# Interface Edits in a Nanobody Designed Against a VapC Toxin

The target is a VapC family toxin of a type II toxin-antitoxin system from Actinomycetota.

Target sequence: MLVIDASATTALCLAEDGFDLVSDTLVAPMLLRSEVLSALQGMQWRREIDPRLADIGVDRLLAAPVRLVRRLEVWRRARDVAQSLGWAKTYDAEYVALAQLHAVPLLTIDDRMRRRVESLIQVRTPSDLPR

Starting nanobody, numbered sequentially along the chain: QVQLQESGGGLVEAGGSLRLSCLGSGLIFIIYKFGWFRQAPGKEREFVASIRAISGSTNYADSVKGRFTISRDNAKNTVYLQMSSLKPEDTAVYYCAGRALGESPVWGQGTQVTVSS

Computed backbone of the complex, before any changes:
Amino acid sequence: MLVIDASATTALCLAEDGFDLVSDTLVAPMLLRSEVLSALQGMQWRREIDPRLADIGVDRLLAAPVRLVRRLEVWRRARDVAQSLGWAKTYDAEYVALAQLHAVPLLTIDDRMRRRVESLIQVRTPSDLPR
Amino acid sequence: QVQLQESGGGLVEAGGSLRLSCLGSGLIFIIYKFGWFRQAPGKEREFVASIRAISGSTNYADSVKGRFTISRDNAKNTVYLQMSSLKPEDTAVYYCAGRALGESPVWGQGTQVTVSS
């Protein structure tokens, strides 16, 4: 079981092999879909991907094999995490909180996220995944 | 605008080693599949090696298996080709190519590799 964040989810939505690259059960907070949708829109807006690729990304997001978890305990813990790390926002802290509650690693491609949270949880990147 | 720039080519003796680099710019590097191709004078461009997006799974032409290694460093937006046990037959212009899902490949300008007897 891995918690997956918006960065890794967006990359898998746009990659040729998609989510076939990940054999682990994937879980995330409910906000994941909104974050990935916003990321895909931003990429298209900045012309980093064309509209056809963005549409593929959205379709894959909606079909993504990610279990969305809704628990009030995630929000309480996310605030504690954000306070301990000095974060003004709690969005990224929800992923850390969920990883702590399940005692599982966070899957991310965001190096800044990795460095800021690796003292609290185990972090994996797509390059660490079994081939 | 996506751009690829090869470097590291040159003259090397048979049996020697050389490392090619391909620097990408203007792209979301991690979603790209990359490959190395080569073209000798008077021949068609041929596949050398490829590396998948995300997983980093590799594939090689039979003529280079066990001698060449493709790798990628997503933090540096760079693809590498480590060449060892070089033969005169490896003499060619080496090209880096990158492709995202549903898009046409982007090519670099090429780097010359010359293997002397």
């Amino acid at each position: 079981m891995l918690v997956i964040d918006a960065s890794a989810t967006t990359a898998l939505c746009l990659a040729e092999d998609g989510f076939d690259l990940v054999s682990d059960t994937l879980v995330a907070p409910m906000l994941l879909r909104s974050e990935v949708l916003s990321a895909l829109q931003g990429m298209q807006w900045r012309r980093e991907i064309d509209p056809r690729l963005a549409d593929i990304g959205v379709d894959r997001l909606l079909a993504a094999p990610v279990r969305l978890v809704r628990r009030l305990e995630v929000w309480r813990r996310a605030r504690d995490v954000a306070q301990s790390l000095g974060w003004a926002k709690t969005y990224d802290a929800e992923y850390v909180a969920l990883a702590q509650l399940h005692a599982v690693p966070l899957l991310t491609i965001d190096d800044r996220m990795r460095r800021r949270v690796e003292s609290l949880i185990q972090v994996r990147t797509p390059s660490d995944l079994p081939r | 605008q996506v751009q690829l720039q090869e470097s590291g080519g040159g003259l090397v003796e048979a049996g020697g080693s050389l490392r090619l680099s391909c620097l990408g710019s203007g792209l979301i590097f991690i979603i790209y599949k990359f490959g190395w191709f080569r073209q000798a004078p008077g021949k068609e461009r041929e596949f050398v090696a490829s590396i998948r997006a995300i997983s980093g799974s590799t594939n090689y032409a039979d003529s280079v298996k066990g001698r060449f290694t493709i790798s990628r460093d997503n933090a540096k937006n760079t693809v590498y080709l480590q060449m060892s046990s070089l033969k005169p037959e490896d003499t060619a212009v080496y090209y880096c190519a990158g492709r995202a899902l549903g898009e046409s490949p982007v090519w670099g300008q090429g780097t010359q590799v010359t293997v002397s007897s």

Every structure and effect described here is a computational prediction, unconfirmed by experiment.

## CDR2 and the surface around target D17

If I31Y, R52H, S55H and G56D are made in the starting binder, predicted binding goes down. In that baseline, binder I31 rests against target L14, binder R52 forms a salt bridge with target D17, and binder S55 lies against target L21. The mutant cannot be placed reliably, so its contacts are unknown. Replacing the arginine and adding an aspartate may be unfavorable near the acidic D17.

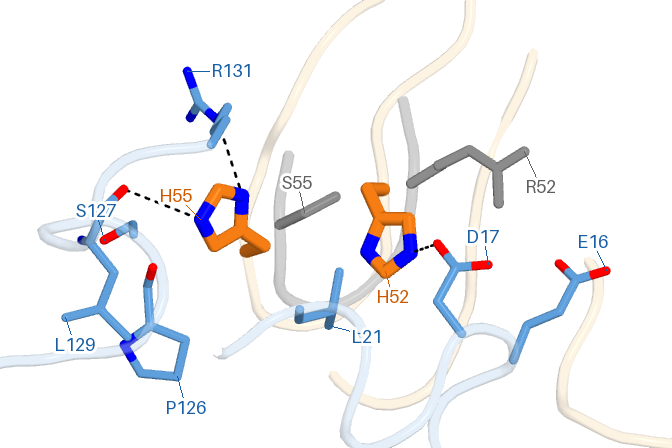
S55H and R52H near target E16, D17 and L21, with old side chains in gray, new ones in orange and target residues in blue. Dashes in these pictures mark polar contacts in a single prediction; the discussion ignores those that don't recur across predictions.

Applied to the same baseline, I31A, I54S, L101V and E103P are predicted to be detrimental to binding. Again no dependable complex emerges. Besides I31 on target L14, the edits shorten I54, which touches target A11, L21 and P126, and L101, which touches target E16 and L53. The lost hydrophobic surface plausibly outweighs any relief from removing binder E103, a like charge near target D50.

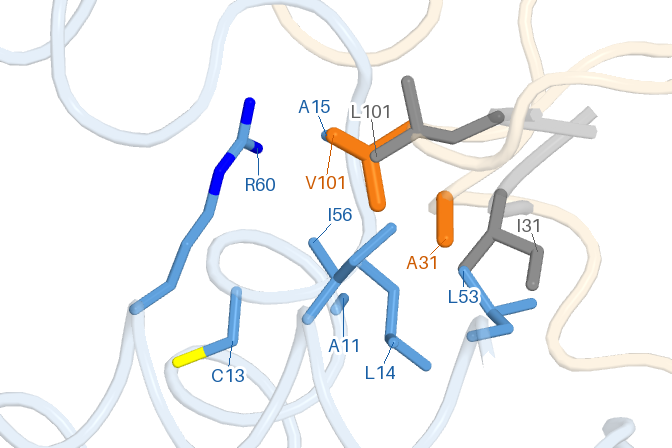
L101V and I31A near target L14, A15 and L53.

The single edit I54L seems, in the model, to help binding. Leucine keeps the contact with target A11, exchanges L21 and P126 for L12, A15 and D17, and forms a backbone hydrogen bond to D17. Binder S55 also gains hydrogen bonds to D17, while binder R52 loses its salt bridge. The isomers differ in where they branch, so shape probably lets CDR2 settle more closely against the target. This mutant becomes the baseline.

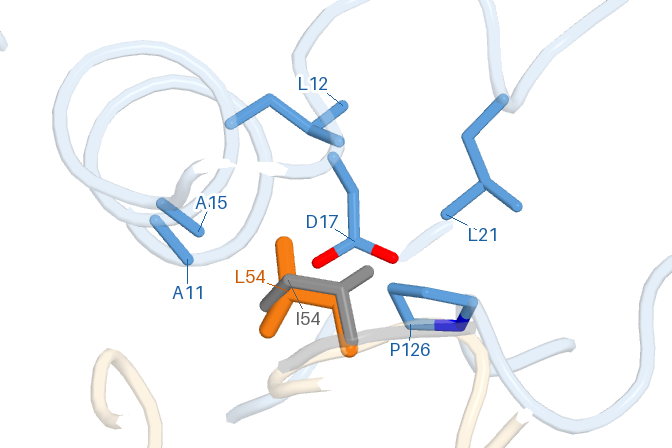
I54L among target A11, L12, A15, D17, L21 and P126.

In this binder, I28P, I31T, L54M and S55V greatly reduce predicted binding. In CDR1, proline trades target M43 and E48 for I49, and threonine trades A15 for A11. Methionine retains a broad hydrophobic footprint, but positions 54 and 55 both lose their hydrogen bonds to target D17, and valine has no hydroxyl to offer. Binder R52 regains its salt bridge, which apparently cannot compensate. The baseline stands.

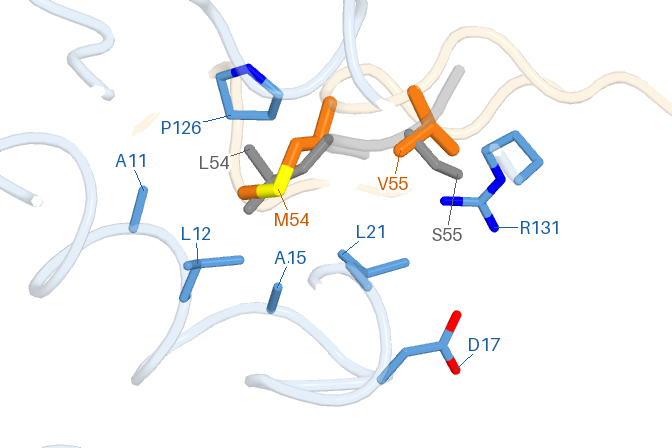
L54M and S55V near target L12, D17, L21 and P126.

## CDR1 and CDR3 around target E16

With I31Y, R52Y, A100S and G102S, predicted binding goes up. Y31 keeps target L14 and A15, reaches M43 and forms a backbone-to-backbone hydrogen bond with E16. Y52 lies against target E16 and D17, where the arginine only grazed D17. S102 retains its backbone bond to target R52, adds a hydrogen bond to D50 and rests against R52 and L53, while S100 merely brushes E16.

The broader coverage probably outweighs the loss of the L54 backbone bond to target D17 and the I30 contact with target I109. No edit can be credited alone, and I31Y also appeared in the first, unfavorable mutant. The whole set enters the baseline.

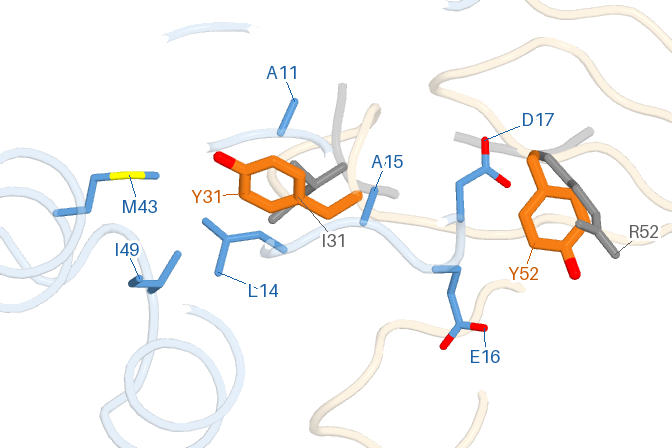
I31Y and R52Y near target L14, A15, E16, D17 and M43.

Applied to this baseline, Y52H, L54T, S55I and R99H are predicted to be severely detrimental, and yield no credible complex. Isoleucine lacks the hydroxyl that S55 offers target D17, and threonine shrinks the side chain facing target A11, L12, A15 and P126. Histidine, being mostly neutral, is unlikely to replace the salt bridge between binder R99 and target E16. Any of these changes could contribute.

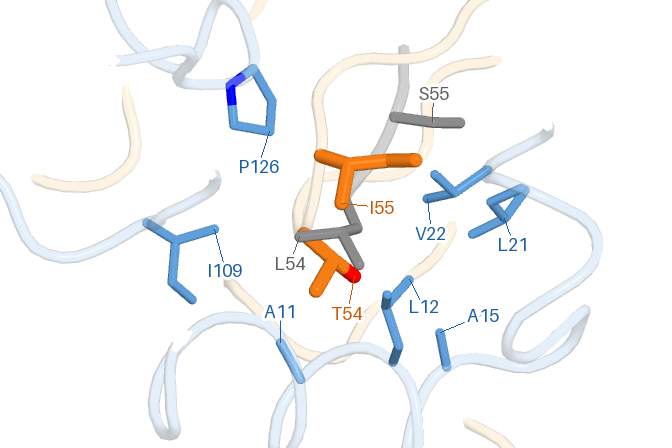
S55I and L54T near target A11, L12, L21 and P126.

The combination Y32H, K33Q, S55L and L101Y appears to hurt predicted binding badly, leaving the binder's placement uncertain. In the baseline, L101 nestles among target L14, A15, E16, L53, I56 and R60, a site that may be too tight for tyrosine. K33Q removes a positive charge beside target E16, which binder Y32 only skims, and S55L again removes the hydroxyl facing target D17.

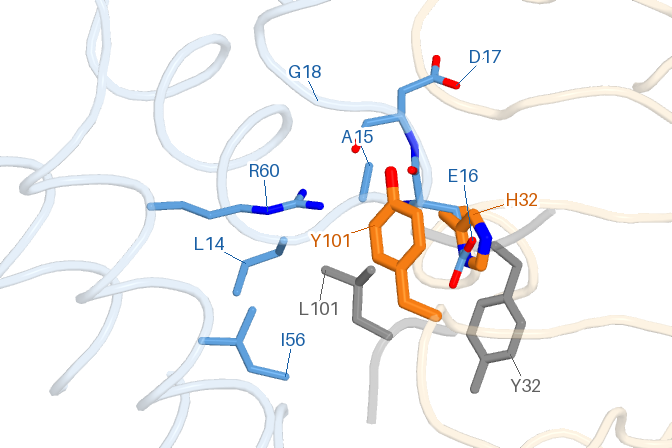
L101Y and Y32H, laid onto the baseline pose, near target L14, E16, I56 and R60.

In this binder, I28F, Y31L, L54S and S100R sharply reduce modelled binding, and no reliable arrangement is found. The mutant gives up the ring spanning target L14, A15 and M43, and puts a small polar residue on the hydrophobic patch around target L12. It also adds bulk at binder positions 28 and 100, beside target E48 and E16 respectively. The separate effects cannot be resolved.

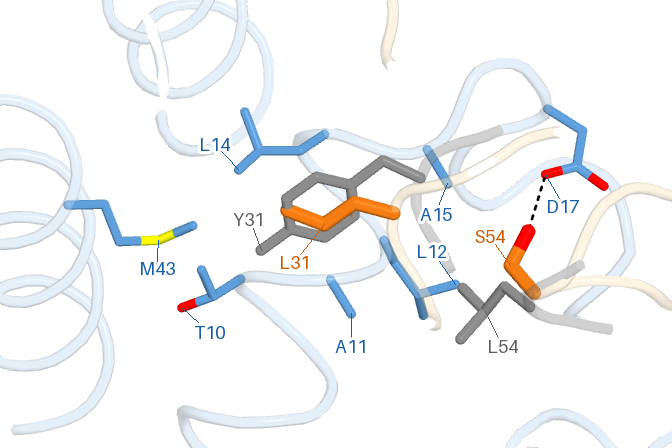
Y31L and L54S near target L12, L14, A15 and M43.

## The CDR2 turn and binder position 102

When L54F, S55F, G56V and S102T are introduced, predicted binding falls steeply, with no trustworthy complex. The CDR2 edits enlarge consecutive residues where the baseline holds target D17 and R131 by hydrogen bonds, and the loop may need its glycine to turn. Threonine keeps a hydroxyl at 102 but adds a methyl group near target R52 and L53.

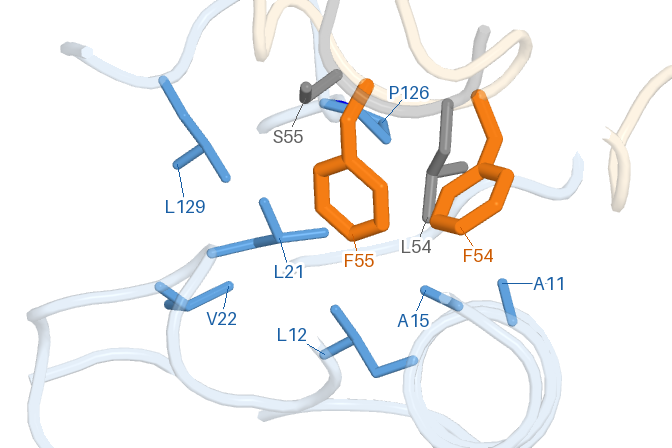
L54F and S55F near target A11, L12, L21 and P126.

The pair L54G and S102T is predicted to be strongly detrimental, and its binding mode is likewise unresolved. Glycine removes the entire side chain that covers target A11, L12, A15 and P126, which seems the likelier cause. However, S102T is never tested alone, so a cost from its branch near target D50 and R52 remains possible.

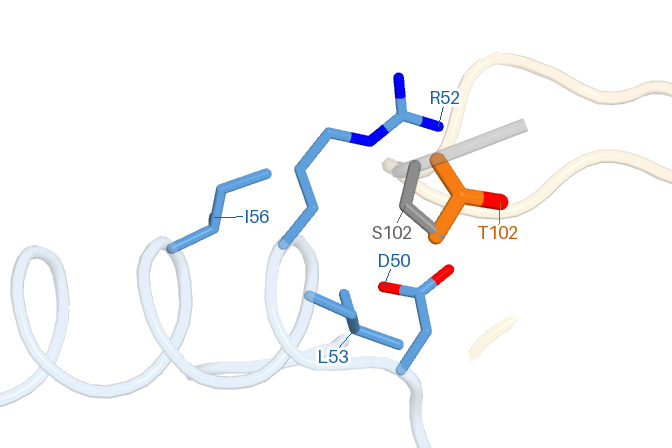
S102T beside target D50, R52, L53 and I56.

Together, S55T, T58V, S100G and S104P seem to help computed binding. Unlike earlier replacements at 55, threonine preserves the hydrogen bonds to target D17 and R131, and it also presses against D17. V58 and P104 make no lasting target contact and G100 only grazes E16, so they may act through loop conformation. Binder E103 no longer sits close to target D50, possibly easing repulsion, although binder L101 loses its backbone bond to target E16. These edits are carried forward.

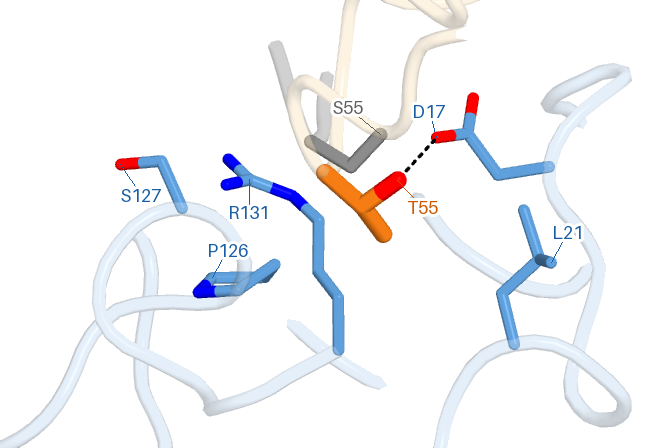
S55T near target D17, L21 and R131.

## The loops flanking target A15, E16 and D17

In this binder, Y32S, K33N, Y52R and L54F greatly reduce predicted binding. The binder shifts on the target, with F54 reaching A8, L21 and I109 but leaving A15 and D17. Binder R52 forms a salt bridge with target D17, N33 hydrogen-bonds to target E16, and S32 makes no stable contact. Meanwhile, Y31 loses target A15 and its backbone bond to E16, and T55 loses its backbone bond to D17. The new contacts appear to be a poor exchange for this close backbone pairing.

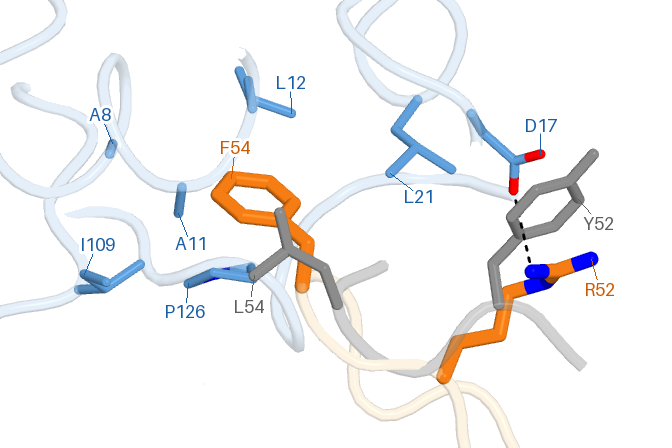
L54F and Y52R near target A8, L12, D17, L21 and I109.

If I30L, Y31W, Y32I and T55Y are made instead, predicted binding drops markedly and the complex becomes indeterminate. Binder positions 30 and 32 touch the target only lightly, so suspicion falls on the other edits. Tryptophan may not fit against target L14, A15 and M43, and tyrosine carries its hydroxyl much farther out than threonine, perhaps too far to bond with target D17.

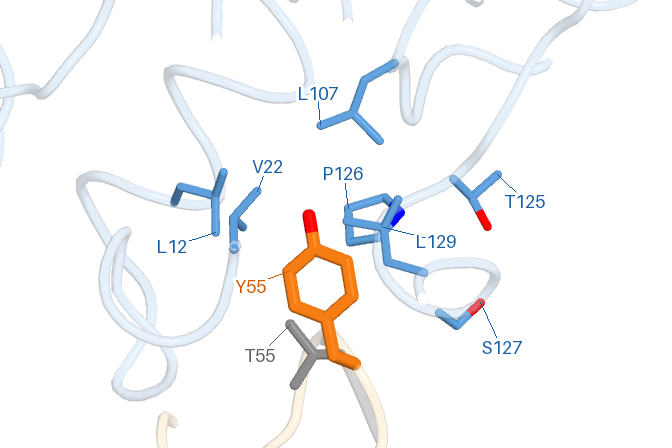
T55Y, laid onto the baseline pose, near target L12, V22, P126 and S127.

Applied to the same baseline, S57A and R99K are predicted to be beneficial. The contacts at the edited positions do not explain the gain: lysine keeps the salt bridge with target E16, and alanine skims target L21 and R131 as serine did. Elsewhere, the L54 backbone and binder framework residue R72 form hydrogen bonds to target S127, and L101 recovers its backbone bond to target E16. A small adjustment in fit may be responsible. Both edits join the baseline.

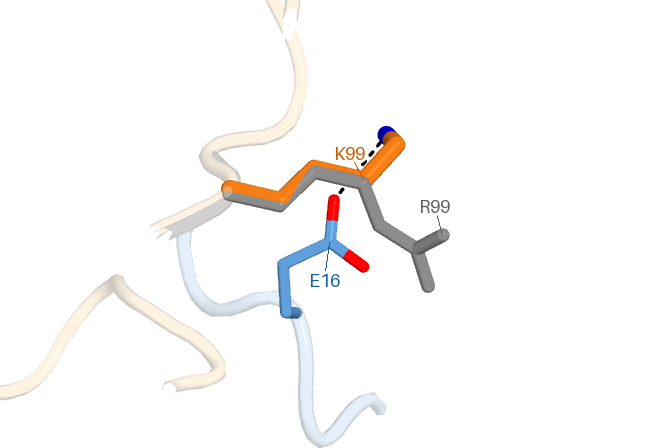
R99K beside target E16.

The set Y31V, Y52K, T55Q and G56Q appears to hurt modelled binding severely. Valine loses target A15, M43 and the backbone bond to E16. Q55 touches target L21 but gives up the hydrogen bonds to D17 and R131, although Q56 now bonds to R131. The bonds to target S127 also disappear. Binder K52 and K33 gain salt bridges with target D17 and E16 respectively, again suggesting that charge pairing cannot replace a close fit.

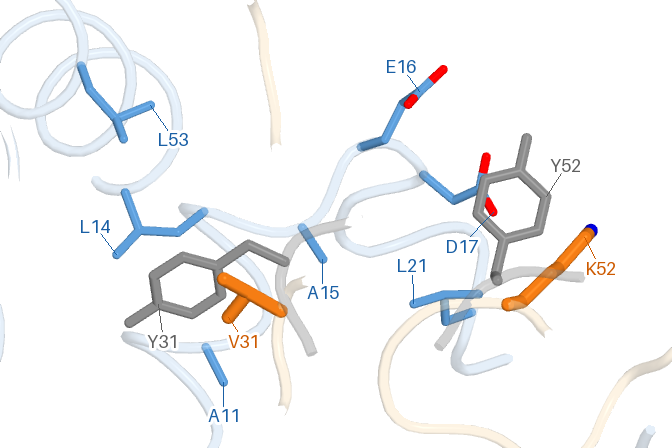
Y31V and Y52K near target L14, A15, E16 and D17.

In this binder, Y32A, Y52W, L54F and S102D greatly reduce predicted binding, and no convincing complex forms. The larger rings may crowd the surface around target D17, where Y52 and L54 both sit. Aspartate at 102 could pair with target R52 but might be repelled by target D50. Y32A removes only a marginal contact with target E16. The baseline is retained.

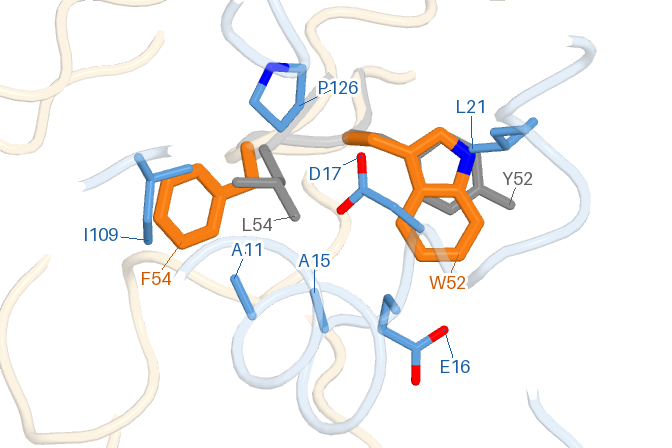
L54F and Y52W, laid onto the baseline pose, near target A15, E16, D17 and L21.

## The interface as a whole

The best design carries I31Y, R52Y, I54L, S55T, S57A, T58V, R99K, A100G, G102S and S104P. Its interface is modelled with confidence, and it is predicted to bind far better than the starting nanobody.

Final sequence: QVQLQESGGGLVEAGGSLRLSCLGSGLIFIYYKFGWFRQAPGKEREFVASIYALTGAVNYADSVKGRFTISRDNAKNTVYLQMSSLKPEDTAVYYCAGKGLSEPPVWGQGTQVTVSS

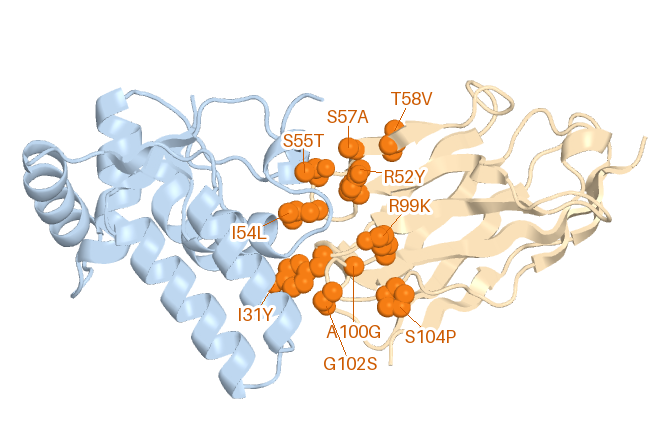
The final complex, with the target in pale blue, the binder in pale orange and side chains that differ from the start as orange spheres.

The predictions favor a binder that closely follows the target's A15, E16 and D17 loop and covers the hydrophobic helical surfaces beside it. CDR2 is best served by tyrosine at 52 against E16, D17 and L21, by leucine at 54 against A11, L12, A15 and P126, and by a short hydroxyl-bearing residue at 55 that bonds to D17. In CDR1, the preferred residues are tyrosine at 31, spanning target L14, A15 and M43, and lysine at 33, beside E16. CDR3 contributes a positive charge at 99 for target E16, leucine at 101 between target L14, L53 and I56, and a small serine at 102 against target R52 and L53. Framework R72 adds a hydrogen bond to target S127.

The models disfavor small, polar or aromatic replacements for binder L54, large or nonpolar residues at 55, and salt bridges gained at the expense of backbone hydrogen bonds. Only I54L is tested in isolation, so the remaining preferences are inferences from combined edits.